# Design review: a minibinder for the ferric-rhodotorulic acid transporter

The surface this binder covers is an exposed β-strand edge, with the hydrophobic sheet face beside it, in a portion of the ferric-rhodotorulic acid outer membrane transporter of Gammaproteobacteria. All structures and outcomes here are computed predictions, and none has been measured in an experiment.

Target sequence: MSKGVEFEVNGAITDNWQMTFGATRYIAEDNEGNAVNPNLPRTSVKLFTRYRLPVMPELTVGGGINWQNRVYKDTATPYGAFRAEQGSYALVDLFTRYQVTKNFSVQGNINNLLNKTYDTNIDGSIVYGAPRNVSLTANYQF

Starting binder, 63 residues: GETVDVYDFPDGTTLTITRVDDPDHHDPDPKRTLTVRLDVPNANLVEPGIRLLFDAFIEVLNQ

A model of the two together, with the target as the first chain:
Amino acid sequence: MSKGVEFEVNGAITDNWQMTFGATRYIAEDNEGNAVNPNLPRTSVKLFTRYRLPVMPELTVGGGINWQNRVYKDTATPYGAFRAEQGSYALVDLFTRYQVTKNFSVQGNINNLLNKTYDTNIDGSIVYGAPRNVSLTANYQF
Amino acid sequence: GETVDVYDFPDGTTLTITRVDDPDHHDPDPKRTLTVRLDVPNANLVEPGIRLLFDAFIEVLNQ
């Protein structure tokens, strides 16, 4: 059985500033009240914002925060039960976009700005998430 | 249609070239998008990555 709530607010704070906020919380349990797939987060919060500079409207800056609650997974091994855990964590991302012309833009992204060490999978095997990294993008429409 | 070319470099940098073409030849204003993306695992690679990004972009446009 699973049930939950979602909350989302989108809005322009000003003509040059937009924000998106989202939060989810749910429960997932079997008929005995045991957690189903407790390696998947029950609570998550996402914040995204972008701001176009009024004095330089070709330039937009922004970023986001993605937070999730603690997860765990119990795994049977030849030596008994083992619990893998990943505590709650937040990932912070930033970006800068410059509109060079109507048809050409460039963007830089910094992902995992705070260089958080975290696991993306703890079901069966442990997989670490990407450390801080950068993306550079050029986009052209013609 | 969409085409994606991915190039992996020994330093861990990845170059992705995405072309989105309008397959409808009847469109009087063809809408095509070229995206060149560079994923850089180390901040020291950003400056040479910018040059690689633009060099790749120009090469694709000259094809």

The binder's third strand runs antiparallel to the target's last strand. Binder residues Arg32, Leu34, Val36, Leu38 and Val40 form backbone hydrogen bonds with target residues Phe142, Tyr140, Ala138, Leu136 and Val134, respectively, while the binder's helix lies across the neighbouring side chains. Throughout, positions up to 63 are the binder's and those above 100 are the target's. Each round edits the current lead, initially the starting binder, and is compared with it.

## Round 1: V36G and L53F

Val36 pairs with target Ala138 midway along the strand, and Leu53 in the helix rests against Leu136. With glycine and phenylalanine in their places, the variant scores below the current lead.

No reliable bound arrangement emerges. Glycine may loosen the strand, or the rigid ring may crowd the helix against the sheet.

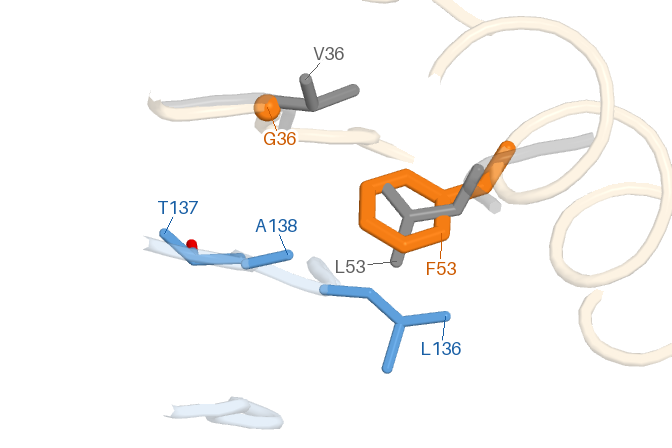
L53F and V36G near target Leu136, Thr137 and Ala138, with old side chains gray, new ones orange and target residues blue. In every panel, a dashed line is a polar contact in that particular model; the discussion ignores those that don't recur across predictions.

## Round 2: R32M and R37Y

Arg32 pairs with and lies against target Phe142, while Arg37 hydrogen-bonds to Ser135. Replacing both gives a design that scores far below the current lead.

Its position on the target is uncertain. Losing two positive charges could matter, but there are no dependable contacts to confirm this.

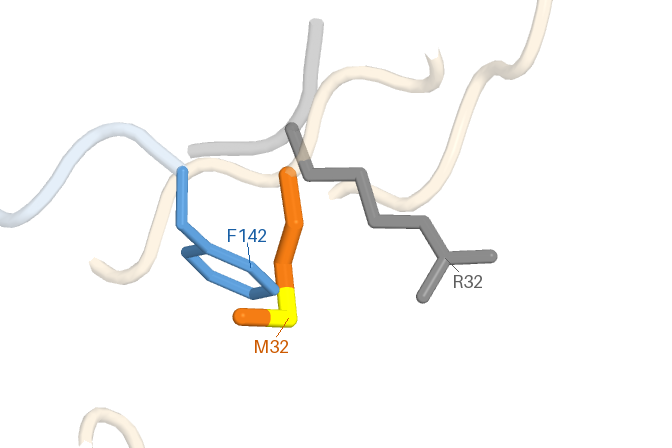
R32M beside target Phe142, with the variant laid onto the earlier design's pose.

## Round 3: A43P and F57M

Both edits fall in the helix, where Ala43 has no lasting target contact and Phe57 covers Phe104, Ala138 and Tyr140. The pair scores above the current lead and is carried forward.

Met57 lies against Ala138, Asn139 and Tyr140, and Pro43 still makes no consistent contact. Leu53 gains Thr137, while Arg37 and Asp39 lose their hydrogen bonds to Ser135. Flexible methionine may let the helix settle, and proline may steady its first turn, so either could be responsible.

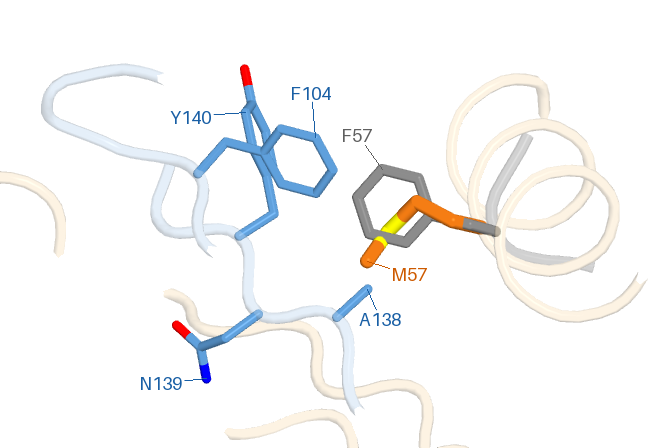
F57M among target Phe104, Ala138, Asn139 and Tyr140.

## Round 4: D39T and V40M

Near the end of the strand, Asp39 only grazes Val134 and Ser135, and Val40 holds Val134 through its backbone. This variant scores above the current lead and replaces it.

Thr39 meets Asn133 and hydrogen-bonds to Ser135. Met40 keeps the pairing and extends over Val134, Ser135 and Leu136, plausibly filling space that valine cannot reach. Met57 picks up Phe104, although Leu38 no longer packs against Leu136, nor Leu53 against Thr137. Both edits add contacts, so neither can take sole credit.

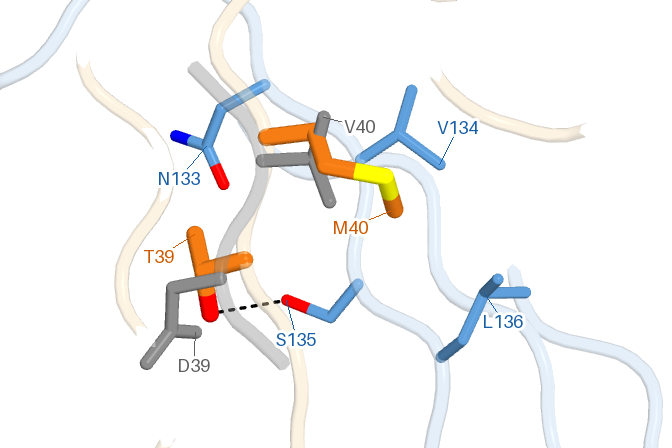
V40M and D39T along target Asn133, Val134, Ser135 and Leu136.

## Round 5: L38V and T39D

Leu38 pairs with the backbone of Leu136, and Thr39 engages Asn133 and Ser135. Shortening the first and returning the second to aspartate scores above the current lead, and both edits are kept.

Val38 preserves the pairing, while Asp39 gives up threonine's contacts. In the helix, Pro43 now reaches Val134 and Ile50 reaches Leu136. A smaller, strand-favoring valine may let the helix sit closer, though its effect is not separated from that of aspartate.

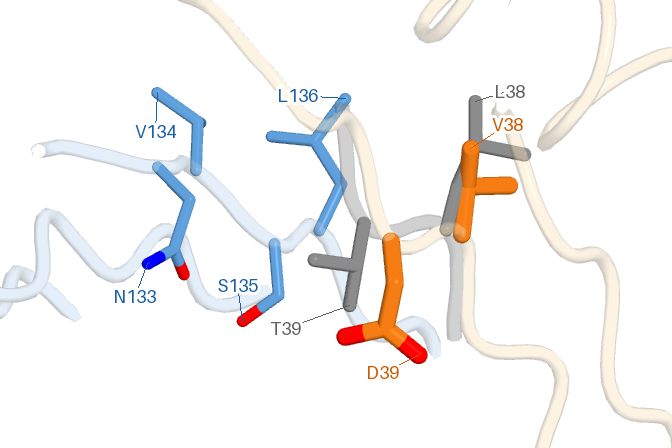
L38V and T39D opposite target Asn133, Val134, Ser135 and Leu136.

## Round 6: T35F and R37F

Thr35 hydrogen-bonds to Asn139, and Arg37 skims Ser135, Leu136 and Thr137. With phenylalanine at both strand positions, the design scores far below the current lead.

The complex cannot be placed with confidence. These positions should face the target strand's polar side, where two large rings probably fit poorly and cannot replace threonine's hydroxyl.

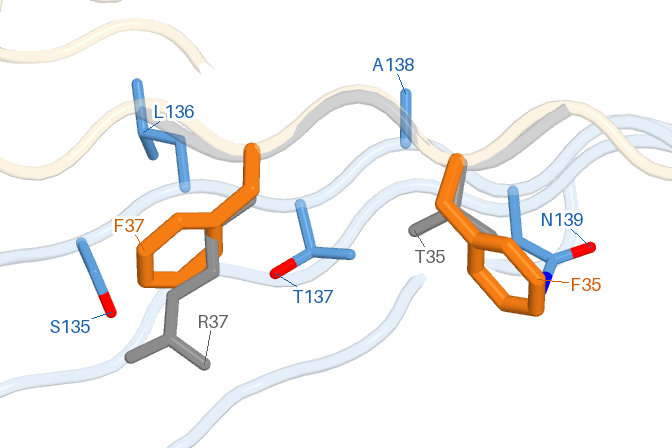
T35F and R37F beside the target stretch from Ser135 to Asn139.

## Round 7: M40F and M57V

Met40 spans Val134 to Leu136, and Met57 sits against Phe104, Ala138 and Tyr140. Exchanging the two methionines scores below the current lead.

Phe40 retains Val134 and Leu136, but Val57 only brushes Ala138. Val46 loses Val134 as Phe54 gains Val106. Valine seems too short for the aromatic patch, although the ring at 40 may also shift the helix.

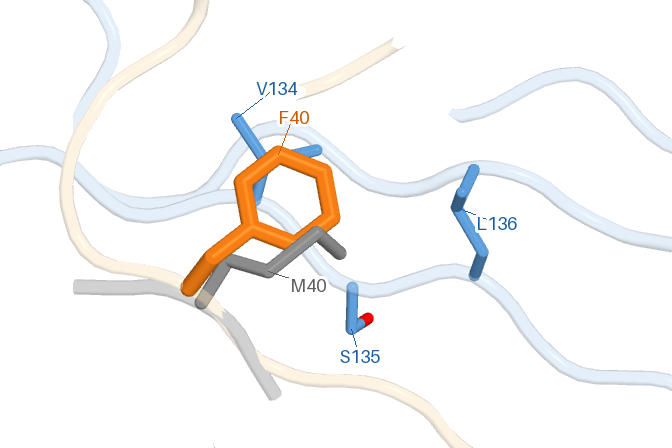
M40F against target Val134, Ser135 and Leu136.

## Round 8: L34Y and R37L

On the strand, Leu34 pairs with Tyr140, and Arg37 lightly touches Ser135 through Thr137. The edited design scores below the current lead.

Tyr34 keeps the pairing and adds Phe142, while Leu37 remains peripheral. However, Leu61 loses Phe142 and Leu53 loses Leu136, suggesting that tyrosine gains its contact at the helix's expense.

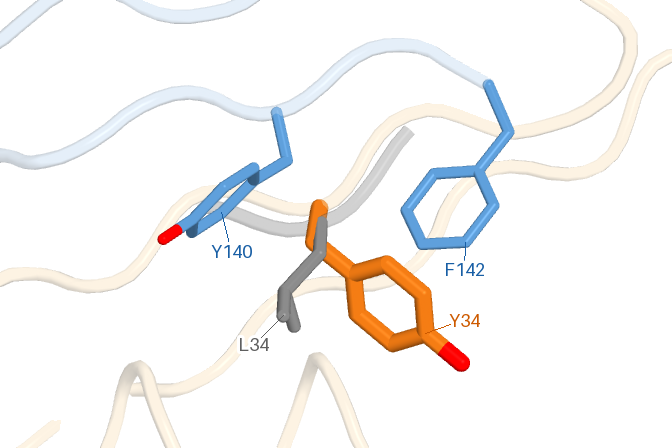
L34Y next to target Tyr140 and Phe142.

## Round 9: V38M and L61I

Val38 is bonded to the backbone of Leu136, and Leu61, late in the helix, covers Tyr140 and Phe142. Together these edits score far below the current lead.

Met38 stays paired without adding any packing, and Ile61 keeps only Tyr140. Extra length at 38 may crowd the helix, while isoleucine's β-branched shape may explain the loss of Phe142.

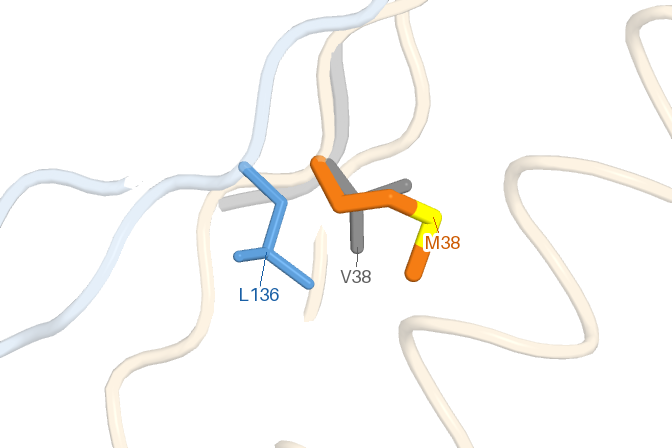
V38M across from target Leu136.

## Round 10: L34F and D39L

Leu34 supplies the backbone link to Tyr140, whereas Asp39 hardly meets Val134 and Ser135. The result of editing both scores below the current lead.

Phe34 adds packing against Phe142, and Leu39 makes only glancing contacts. The contacts do not explain the drop, though leaving a leucine exposed could carry a cost.

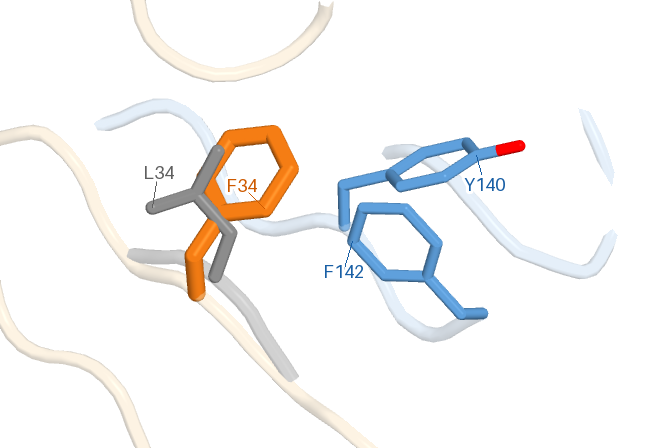
L34F with target Tyr140 and Phe142.

## Round 11: R32A and L53M

Arg32 holds Phe142 at the start of the strand, and Leu53 lies over Leu136, Thr137 and Ala138. This variant scores about level with the current lead, which stays in place.

Ala32 and Met53 reproduce those contacts. Arg19 also reaches Phe142, Pro30 meets Gln141, and Lys31 forms a backbone bond with Phe142. Position 32 appears to work mainly through its backbone, and methionine seems a reasonable substitute for leucine at 53.

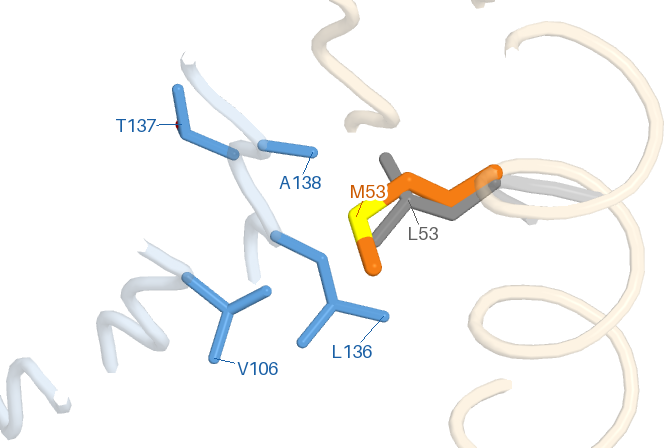
L53M near target Val106, Leu136, Thr137 and Ala138.

## Round 12: V38M and L53V

Val38 pairs with Leu136, while Leu53 covers Leu136 through Ala138 from the helix. Lengthening one and shortening the other scores far below the current lead.

Met38 keeps its backbone bond, but Val53 scarcely reaches Leu136 and Ala138. New contacts from Phe54 to Val106 and Met57 to Asn139 do not compensate. Valine may leave a gap, and Met38, shared with round 9, is also suspect.

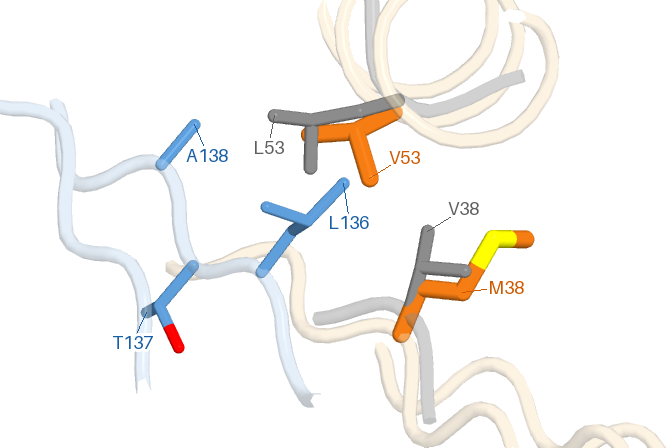
V38M and L53V around target Leu136, Thr137 and Ala138.

## Round 13: L34E and P43M

Leu34 pairs with Tyr140, and Pro43 rests on Arg132 and Val134 at the opposite end of the site. With glutamate and methionine there, the design scores below the current lead.

Those contacts persist. Glu34 and Lys31 both gain Phe142, and Pro30 gains Gln141, so the contacts offer no explanation. A charge beside aromatic residues, or the loss of proline's rigidity, may be the cost.

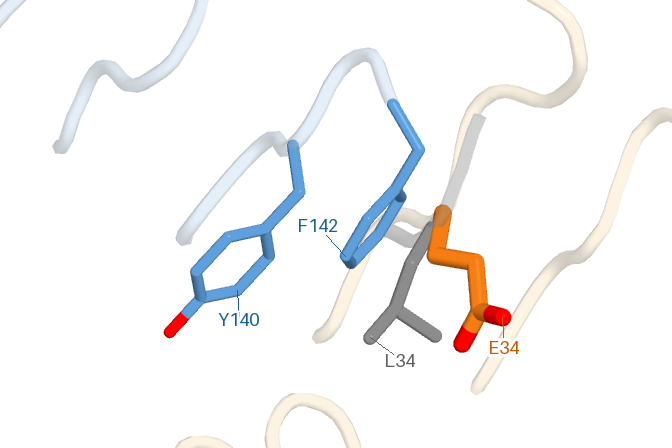
L34E beside target Tyr140 and Phe142.

## Round 14: V38R and F54L

Val38 lies opposite Leu136, joined through the backbone, and Phe54 in the helix just reaches Phe104 and Val106. The combination scores far below the current lead.

The prediction settles on no trustworthy complex. A long, charged arginine probably suits the hydrophobic space around Leu136 badly, though removing Phe54 could also disturb the binder's own packing.

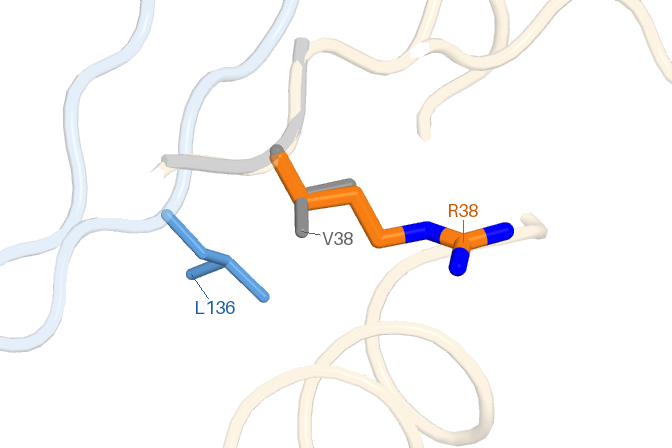
V38R near target Leu136.

## Round 15: T18I and M40H

Thr18, on the second strand, has no regular target contact, while Met40 stretches across Val134, Ser135 and Leu136. This pair scores far below the current lead.

Ile18 stays off the interface, and His40 keeps only the backbone bond. Val46 loses Val134, although Asp39 bonds to Ser135 and Phe54 meets Val106. The likelier cause is that polar histidine cannot supply methionine's hydrophobic cover.

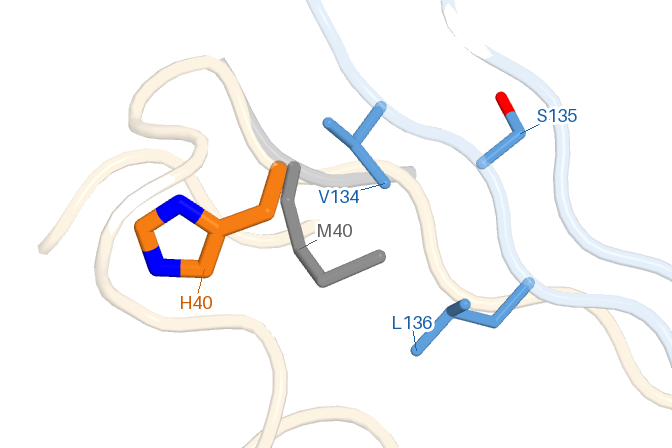
M40H alongside target Val134, Ser135 and Leu136.

## Round 16: P41K and G49S

Pro41, in the loop between strand and helix, brushes Arg132 and Asn133, and Gly49 in the helix brushes Leu136. The variant scores below the current lead.

Both new residues stay marginal, but Pro43 and Val46 lose Val134, and Met40 loses Ser135. A looser loop or an added side chain at 49 may displace the start of the helix.

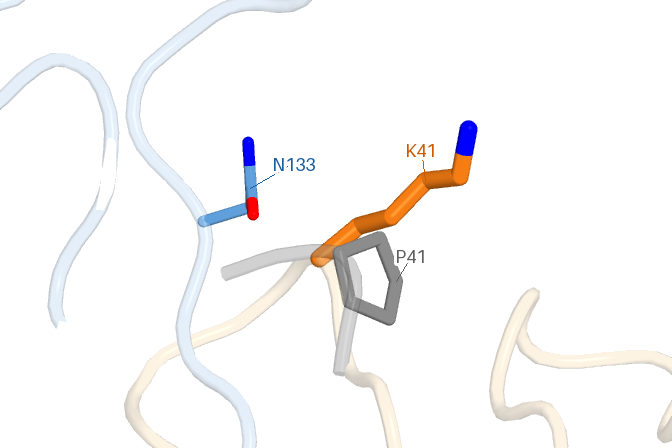
P41K near target Asn133.

## Round 17: D39T and L53Y

Asp39 has faint contact with Val134 and Ser135, and Leu53 presses against Leu136, Thr137 and Ala138. With threonine and tyrosine, the design scores far below the current lead.

No dependable pose is found. Thr39 is accommodated in round 4, so suspicion falls on Tyr53. As with phenylalanine in round 1, a ring may be too bulky here.

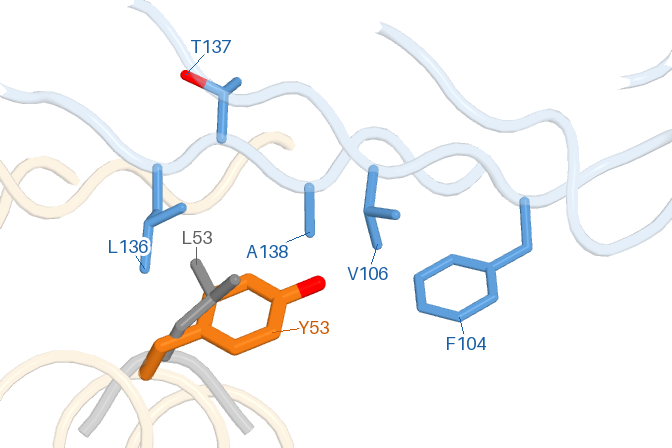
L53Y among target Phe104, Val106, Leu136, Thr137 and Ala138.

## Round 18: V38L and G49M

Val38 pairs with Leu136, which Gly49 also grazes. Enlarging both residues scores far below the current lead.

Leu38 remains paired, but Met49 finds no stable target contact. Val46 loses Val134, while Arg37 regains its bond to Ser135. Added bulk at either position may push the helix away.

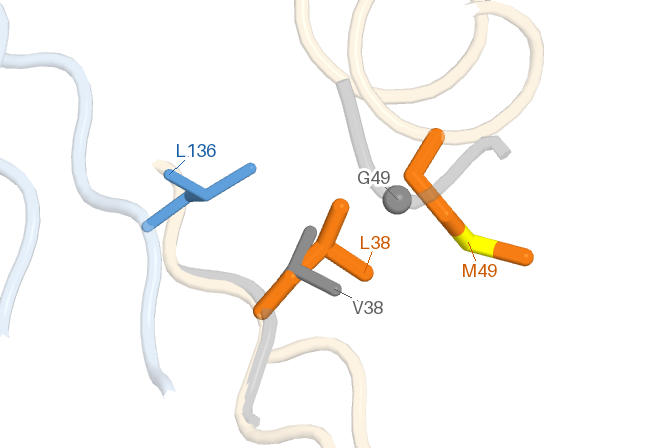
V38L and G49M around target Leu136.

## Round 19: K31R and R37L

Lys31, in the loop before the strand, only just meets Phe142, and Arg37 skirts Ser135 through Thr137. The variant scores roughly even with the current lead and is not carried forward.

Arg31 gains a backbone bond to Phe142, and Leu37 stays at the margin. Leucine seems tolerated at 37, which points to Tyr34 as the likelier liability in round 8.

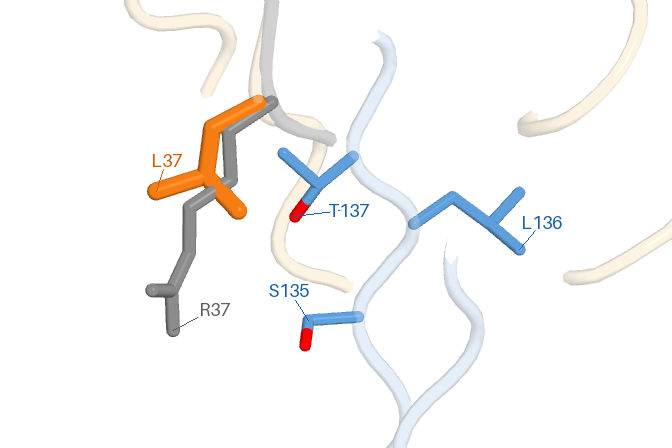
R37L opposite target Ser135, Leu136 and Thr137.

## The final design

The best design is the one from round 5, which differs from the start by L38V, V40M, A43P and F57M. It scores far above the starting binder, and its interface is predicted with confidence.

Final sequence: GETVDVYDFPDGTTLTITRVDDPDHHDPDPKRTLTVRVDMPNPNLVEPGIRLLFDAMIEVLNQ

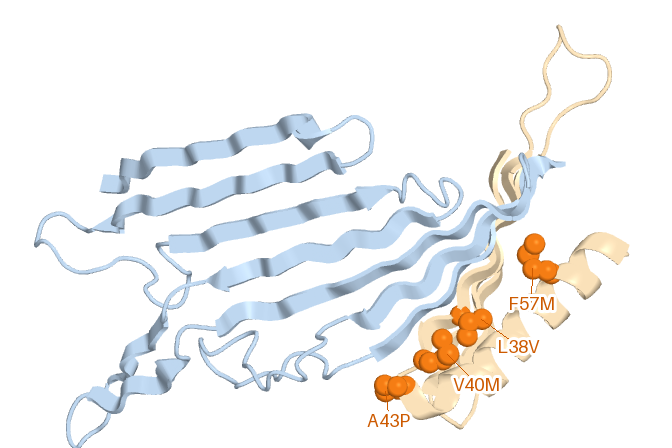
The whole final complex, with the target pale blue, the binder pale orange and side chains that differ from the start as orange spheres.

## What this target wants

The predictions favor an unbroken strand pairing from binder positions 32, 34, 36, 38 and 40, with a helix fitted closely over the target's hydrophobic face. Because the edits come in pairs, preferences at single positions remain inferences.

On the strand, the favored pattern is leucine at 34, threonine at 35 to bond with Asn139, compact valines at 36 and 38, and methionine at 40 to cover Val134 through Leu136. Positions 31, 32 and 37 appear to accept some substitutions, although both variants with a ring at 37 fare badly.

On the helix, the predictions favor Pro43 and Val46 against Val134, Ile50 against Leu136, leucine or methionine at 53, flexible methionine at 57 by Phe104 and Tyr140, and Leu61 over Tyr140 and Phe142. Pro41 and Gly49 seem worth keeping despite their slight contact.

The changes to avoid, on these predictions, are rings or glutamate at 34, a ring at 35, glycine at 36, long or charged residues at 38, histidine at 40, rings at 53, and valine at 53 or 57. An extra contact on the strand appears to be worth little if it unseats the helix.